The target was a type III restriction-modification system methyltransferase from Pseudomonadota, possibly a single domain of it, and the binder was a 113-residue nanobody.

Target sequence: MNTDFDPQIDFLPKIDLNNEQLHQLLTTWRVFDGCRLTEKVETFDLAGYTAYCCRQHLYLLASGFTSESVKALIERLDHDKDFVPERIVLFGENIDSAMQKELAQAVKTYANKKGLNNLSVLARY

Starting nanobody: QVQLVESGGGLVQPGRSLRLSCAASGYPIRFLGMAWYRQAPGKQRELVASIRISGSTNYADSVKGRFTISRDNGKNTVYLQMNSLKPEDTAVYYCNVMGTDYWGQGTQVTVSS

The two are predicted to dock like this:
Amino acid sequence: MNTDFDPQIDFLPKIDLNNEQLHQLLTTWRVFDGCRLTEKVETFDLAGYTAYCCRQHLYLLASGFTSESVKALIERLDHDKDFVPERIVLFGENIDSAMQKELAQAVKTYANKKGLNNLSVLARY
Amino acid sequence: QVQLVESGGGLVQPGRSLRLSCAASGYPIRFLGMAWYRQAPGKQRELVASIRISGSTNYADSVKGRFTISRDNGKNTVYLQMNSLKPEDTAVYYCNVMGTDYWGQGTQVTVSS
């Protein structure tokens, strides 16, 4: 009988960001992406998951992003005229590859349905 | 805006070592994932090694055990230590900010008798 341990199971650690680390990461990435330090960073609740937005860049940094978060994101895009991100930037250490693929597919499907050519998903590590 | 400059390439005999450096300027790399790619003439650019924000590293199978990627965030620099070099390692080596189109100019590594 074969023992079914798979040593290739993805054990990449999620990075639990304390408030200081989250602030540093968000600041680093939003300034890298062209958001000025004086610009307001807006927060968005996605079914209990907090996302951050500046200069049409939506940042998904913390762990805990789920399929419910994906659904909430798509619903918000559809119903909130003032929620107009053009790029969704995620921290790949905290959002595993399966969830990244689910998000990318959902966003692509939504963008195609609505004729949006400028909405994309990008992972950073 | 980040600018990347590679250095440390050269002509070396098989079995020898080189250390490549990628000096970043214009922006701190502390919260940026970094990678080394290489491209031999007539071939596609391929990932050699990467180092994530967490410090986790990844290597192409062809270089695993021989090459080591590291970073010094205080010097804003990424390194590639290349040991036991083979003629197959001959290529232009490029530094890259992962997930972006920010690349260095490349540094030539030639491994030949």

Residues are numbered sequentially along each chain, without an antibody numbering scheme. All structures and outcomes here are computational predictions, untested by experiment.

In the starting design, CDR1 residues Y27, F31 and L32 lay along the helical target surface spanning Q24 to F32. Framework V2 and CDR3 residues T100 and Y102 also gathered around target F32. In CDR2, I53 packed against target W29, F91 and terminal Y125, while R52 and S54 made polar contacts with target E93. The starting design served as the first parent sequence.

## Round 1: F31V/Y102F

F31 had rested on target Q24, L25 and T28, and Y102 on target F32. Replacing both was predicted to destabilize the complex severely, and the variant could not be placed reliably. Valine may have been too small to cover the helix, though the two effects were not separated.

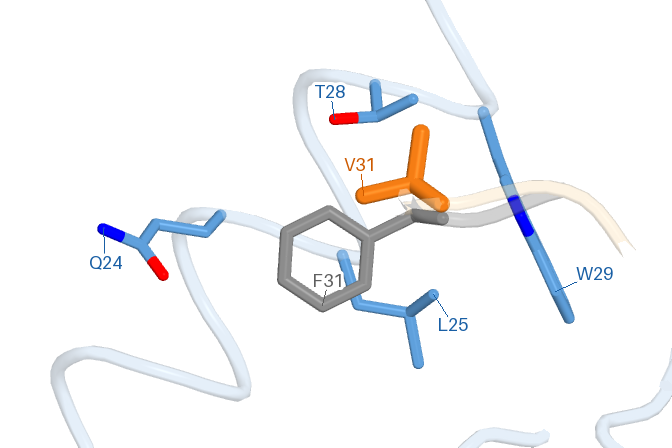
F31V laid onto the parent pose near target Q24, L25, T28 and W29, with the old side chain gray, the new one orange and target residues blue. Here and below, any dashes link polar atoms that lie close in one sampled model; the text counts only contacts that most of the models share.

## Round 2: R52V

R52 in CDR2 had formed a salt bridge with target E93 and leaned on target Y125. With valine there, computed binding went down. The pose shifted and V52 still touched both residues, but it could not pair with the acid, which probably explained the loss.

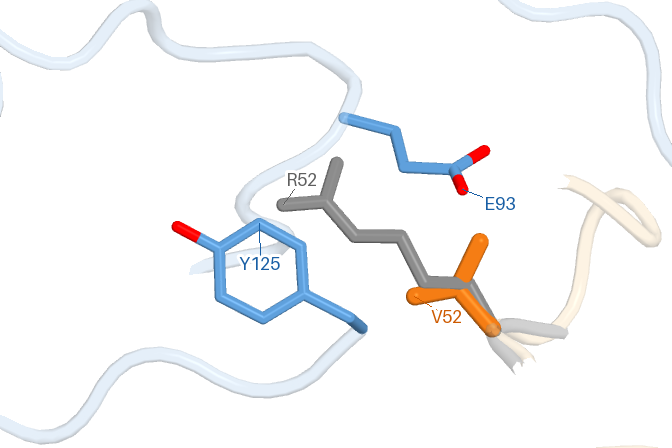
R52V beside target E93 and Y125, with the old binder laid onto the new pose.

## Round 3: G33D/G99K

G33 in CDR1 had only grazed target Y125, and G99 in CDR3 had grazed target L122. The charged replacements were predicted to be very harmful, and no dependable pose emerged. One or both sites may have lacked room for a charged side chain.

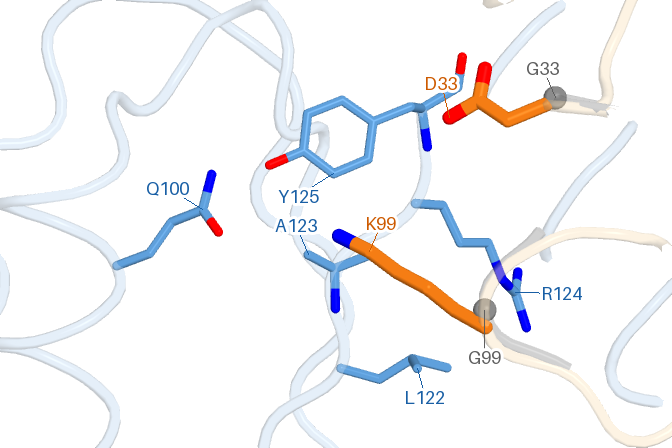
G33D/G99K laid onto the parent pose near target Q100, L122, A123, R124 and Y125.

## Round 4: G33W/G99M

The same glycines, at the edge of target Y125 and L122, became large hydrophobic residues. Computed binding fell sharply, again without a reliable pose. Since charged and hydrophobic pairs fared alike, crowding seemed a likelier cause than polarity.

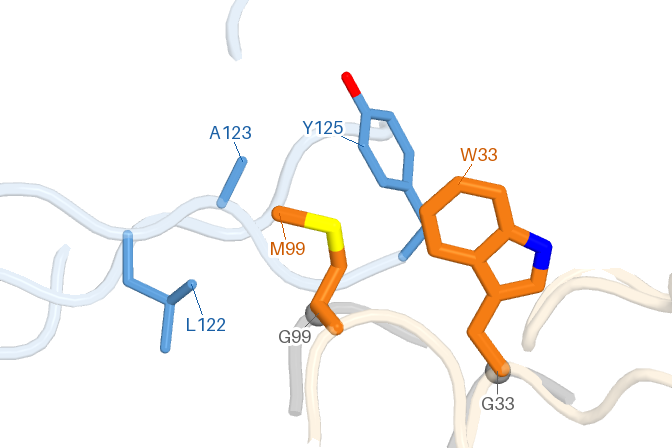
G33W/G99M near target L122, A123 and Y125.

## Round 5: S54K

S54 in CDR2 had touched target I15 and hydrogen-bonded to target E93. Lysine was predicted to stabilize the complex, and this variant became the parent sequence.

In a shifted pose, K54 formed a salt bridge with target D16, hydrogen-bonded to target E93 and N94, and packed along target K14, I15 and F91. Its length and positive tip apparently suited these acid-bearing loops. F31 also reached target L17 and the I53 backbone bonded to target E93, although R52 lost its salt bridge.

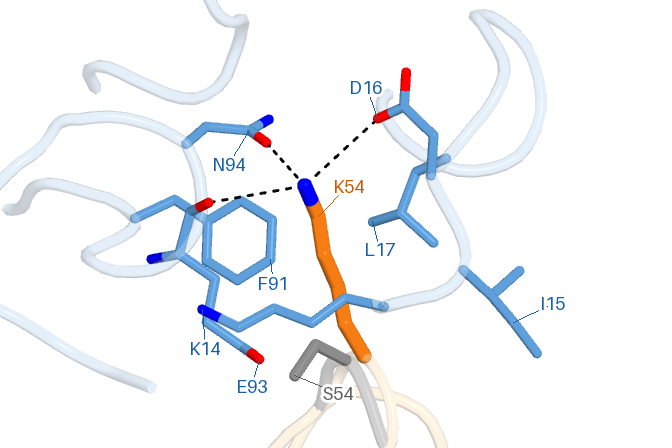
S54K among target K14, I15, D16, L17, F91, E93 and N94, with the old binder laid onto the new pose.

## Round 6: G99A

G99 had no consistent target contact in the new parent. Alanine was predicted to be harmless but brought no gain, so it was not kept. It just brushed target L122 and A123, suggesting room for a methyl group with little to grip.

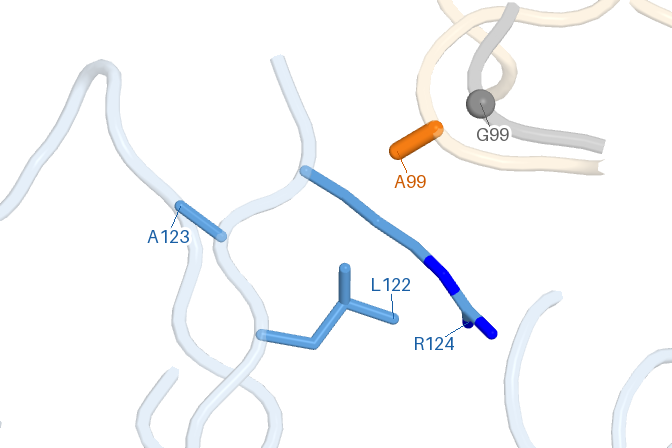
G99A near target L122, A123 and R124.

## Round 7: Y27M

Y27 in CDR1 had packed on target T28, V31 and F32 and hydrogen-bonded to the target backbone there. Computed binding went up with methionine, which joined K54 in the parent sequence.

M27 lay against target T28 and F32 without those hydrogen bonds, and binder L32 gained contact with target T28 as the pose adjusted. A flexible side chain may have let CDR1 settle better than a rigid ring did.

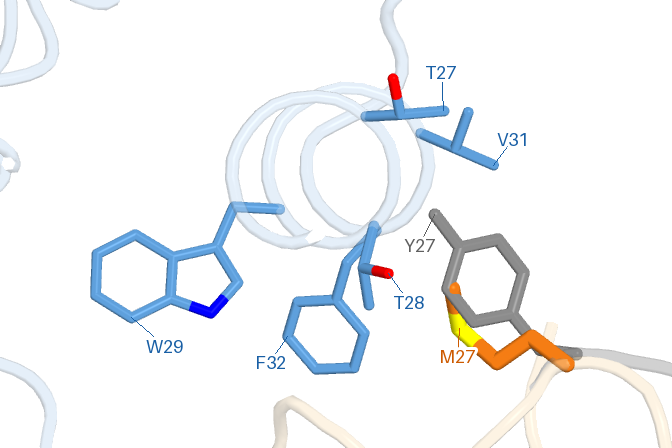
Y27M beside target T27, T28, W29, V31 and F32.

## Round 8: R30M/I53M

R30 in CDR1 had skimmed target L17 and Q21. I53 had nestled among target L25, W29, F91 and Y125, with backbone hydrogen bonds to target E93 and Y125. The two methionines were predicted to be strongly destabilizing.

M30 found no stable contact, and M53 lost target L25 and the bond to target E93. R52 regained its salt bridge, but K54 lost its own. A poorer fit at 53 may have displaced CDR2, though R30M could also have contributed.

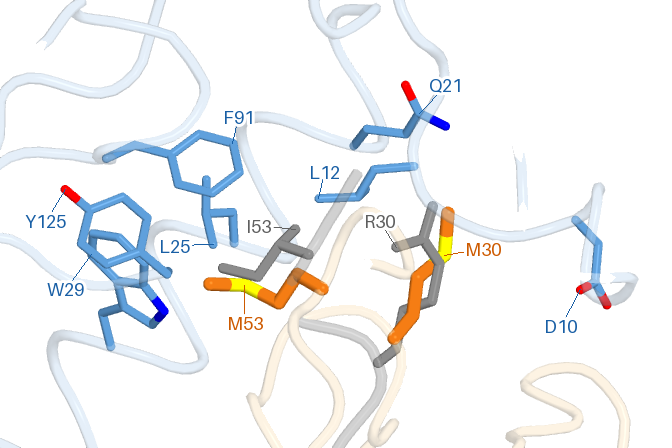
R30M/I53M near target D10, L12, Q21, L25, W29, F91 and Y125.

## Round 9: L32W/S56L

L32 in CDR1 had packed on target T28, while S56 in CDR2 had scarcely reached target E93. Computed binding stayed about level with these replacements, and the parent was retained.

W32 spread across target T28, W29, F32 and R124, and L56 met target K14. However, M27 slipped off target T28 and K54 lost a hydrogen bond to the target E93 backbone, so gains and losses may have cancelled.

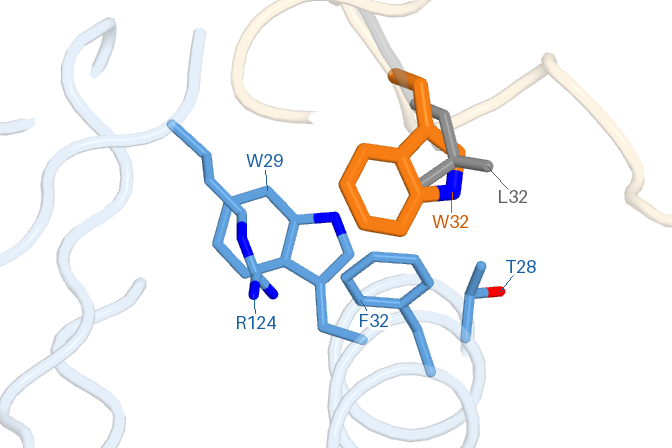
L32W against target T28, W29, F32 and R124.

## Round 10: G33S

G33, in marginal contact with target Y125, was replaced on its own. Serine was predicted to be very harmful. It hydrogen-bonded to the target Y125 backbone and the pose moved, but the contacts did not explain the drop. Together with rounds 3 and 4, this suggested that the site needed glycine's small size or backbone freedom.

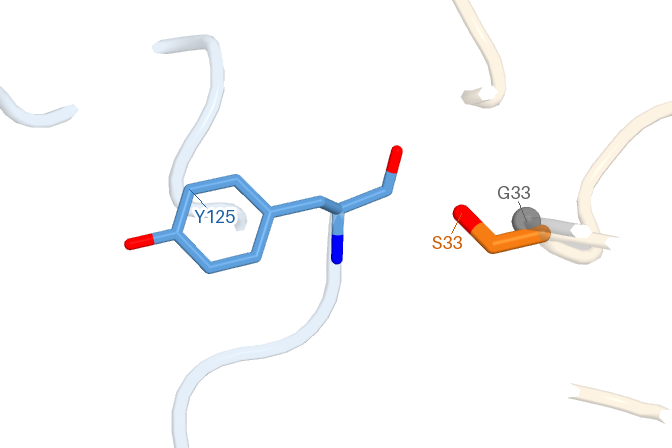
G33S beside target Y125.

## Round 11: I53M/Y102I

I53 had filled the patch formed by target L25, W29, F91 and Y125, and Y102 in CDR3 had touched target F32. This pair sent computed binding steeply down.

I102 kept its contact, but M53 left target L25 and engaged target L12, as did F31 and K54. K54 lost target I15 and its salt bridge to target D16. That loss echoed round 8 and cast suspicion on the shared I53M.

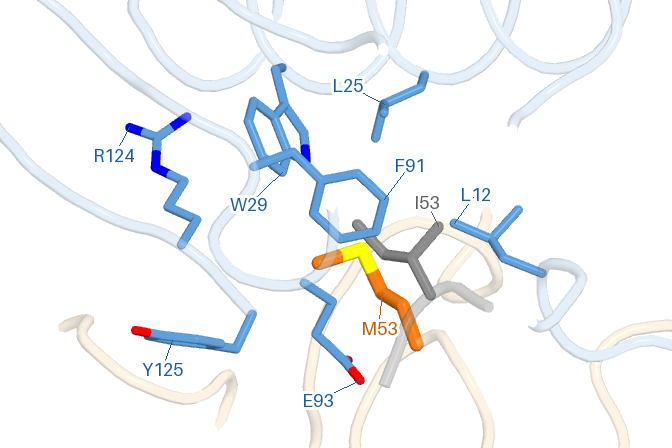
I53M among target L12, L25, W29, F91, E93, R124 and Y125.

## Round 12: F31N

F31 in CDR1 had by now covered target L17, Q21, Q24, L25 and T28. Asparagine was predicted to destabilize the complex greatly. N31 added a hydrogen bond to target T28 but no longer reached target L17 or Q21, and K54 lost some of its contacts. A small polar group was apparently a poor substitute for the broad ring.

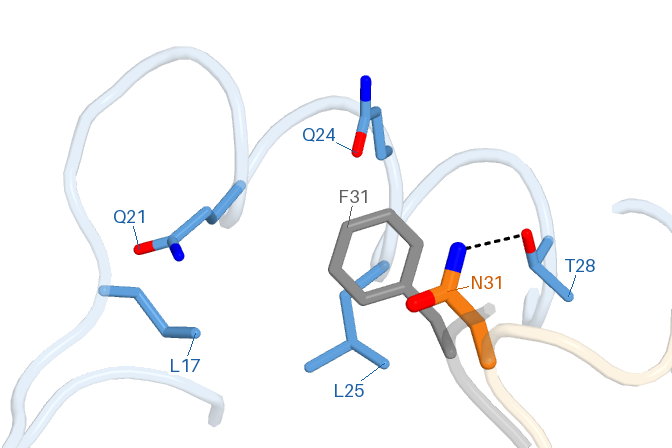
F31N near target L17, Q21, Q24, L25 and T28.

## Round 13: F31I

The F31 ring, spanning target L17 and the neighboring helix, was exchanged for isoleucine. Computed binding dropped heavily, and the nanobody had no trustworthy placement. As with valine in round 1, hydrophobicity alone seemed insufficient without a flat aromatic face.

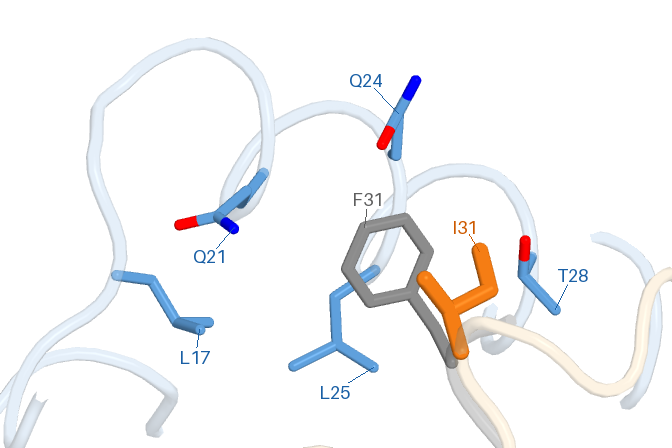
F31I near target L17, Q21, Q24, L25 and T28.

## Round 14: I51F/I53L

In CDR2, I51 had made no lasting target contact, while I53 had sat against target L25, W29, F91 and Y125. The replacements were predicted to be highly harmful.

F51 reached target F11, but L53 gave up target L25 and W29 while engaging target L12. K54 again lost its salt bridge. Isoleucine's branching may have positioned the loop, although position 53 was never changed alone.

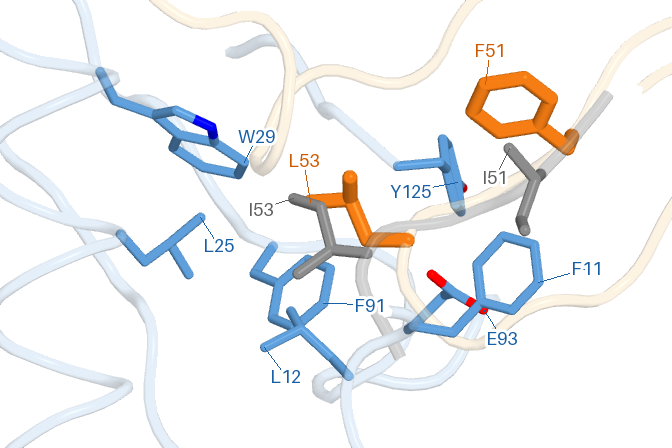
I51F/I53L among target F11, L12, L25, W29, F91, E93 and Y125.

## Round 15: M27F

M27 had lain against target T28 and F32. With phenylalanine, computed binding went down. F27 kept target F32 but lost target T28 in a shifted pose. As in round 7, the flexible chain seemed to fit this spot better than a ring.

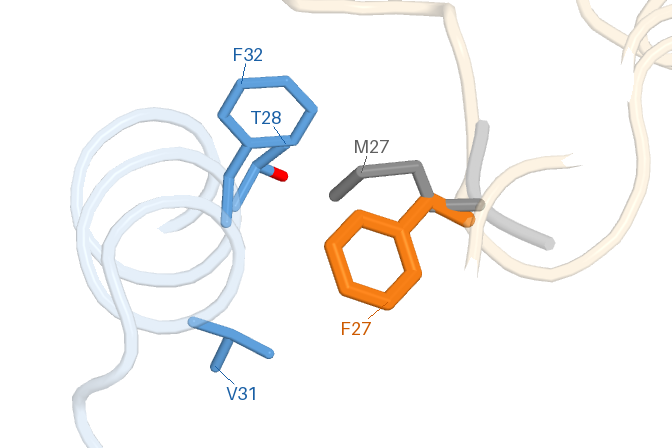
M27F beside target T28, V31 and F32.

## Round 16: F31Y/L32F

In CDR1, F31 had covered target L17 and the helix from Q21 to T28, and L32 had touched target T28. The pair was predicted to be helpful and was carried forward.

Y31 kept most of the ring's packing and added a hydrogen bond to target Q24. Binder F32 contacted target T28, W29 and F32, while M27 lost target T28. The added hydroxyl, the wider aromatic packing or both could have produced the gain.

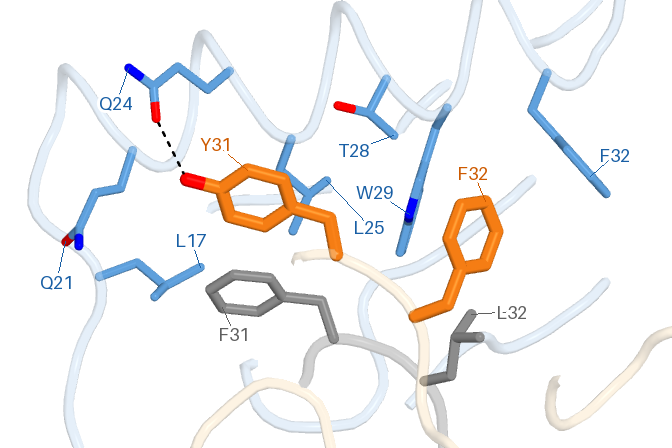
F31Y/L32F against target L17, Q21, Q24, L25, T28, W29 and F32.

## What the target favored

The best design overall carried Y27M/F31Y/L32F/S54K. Its modelled interface was confident, and its computed binding was far above that of the starting design.

Final nanobody: QVQLVESGGGLVQPGRSLRLSCAASGMPIRYFGMAWYRQAPGKQRELVASIRIKGSTNYADSVKGRFTISRDNGKNTVYLQMNSLKPEDTAVYYCNVMGTDYWGQGTQVTVSS

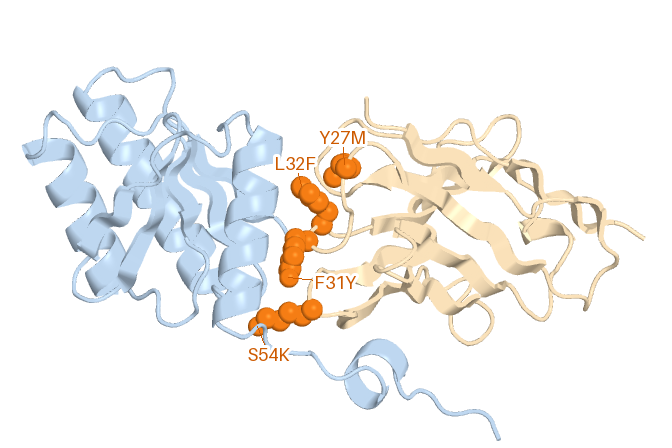
The final complex, with the target pale blue, the binder pale orange and side chains that differ from the start shown as orange spheres.

Along the target helix, the predictions favored an aromatic ring at binder position 31 and flexible methionine at 27. Phenylalanine at 32 suited the surface around target W29 and F32, with its benefit seen only alongside Y31. In CDR2, they favored isoleucine at 53 against target L25, W29, F91 and Y125, flanked by arginine at 52 near target E93 and lysine at 54 reaching target D16.

The predictions argued against smaller nonaromatic residues at 31, rings at 27, valine at 52 and any of the side chains tried at G33. Replacing I53 also looked risky, although that evidence came only from paired replacements. Extra contacts brought no predicted gain when the binder lost the K54 salt bridge to target D16 along the way.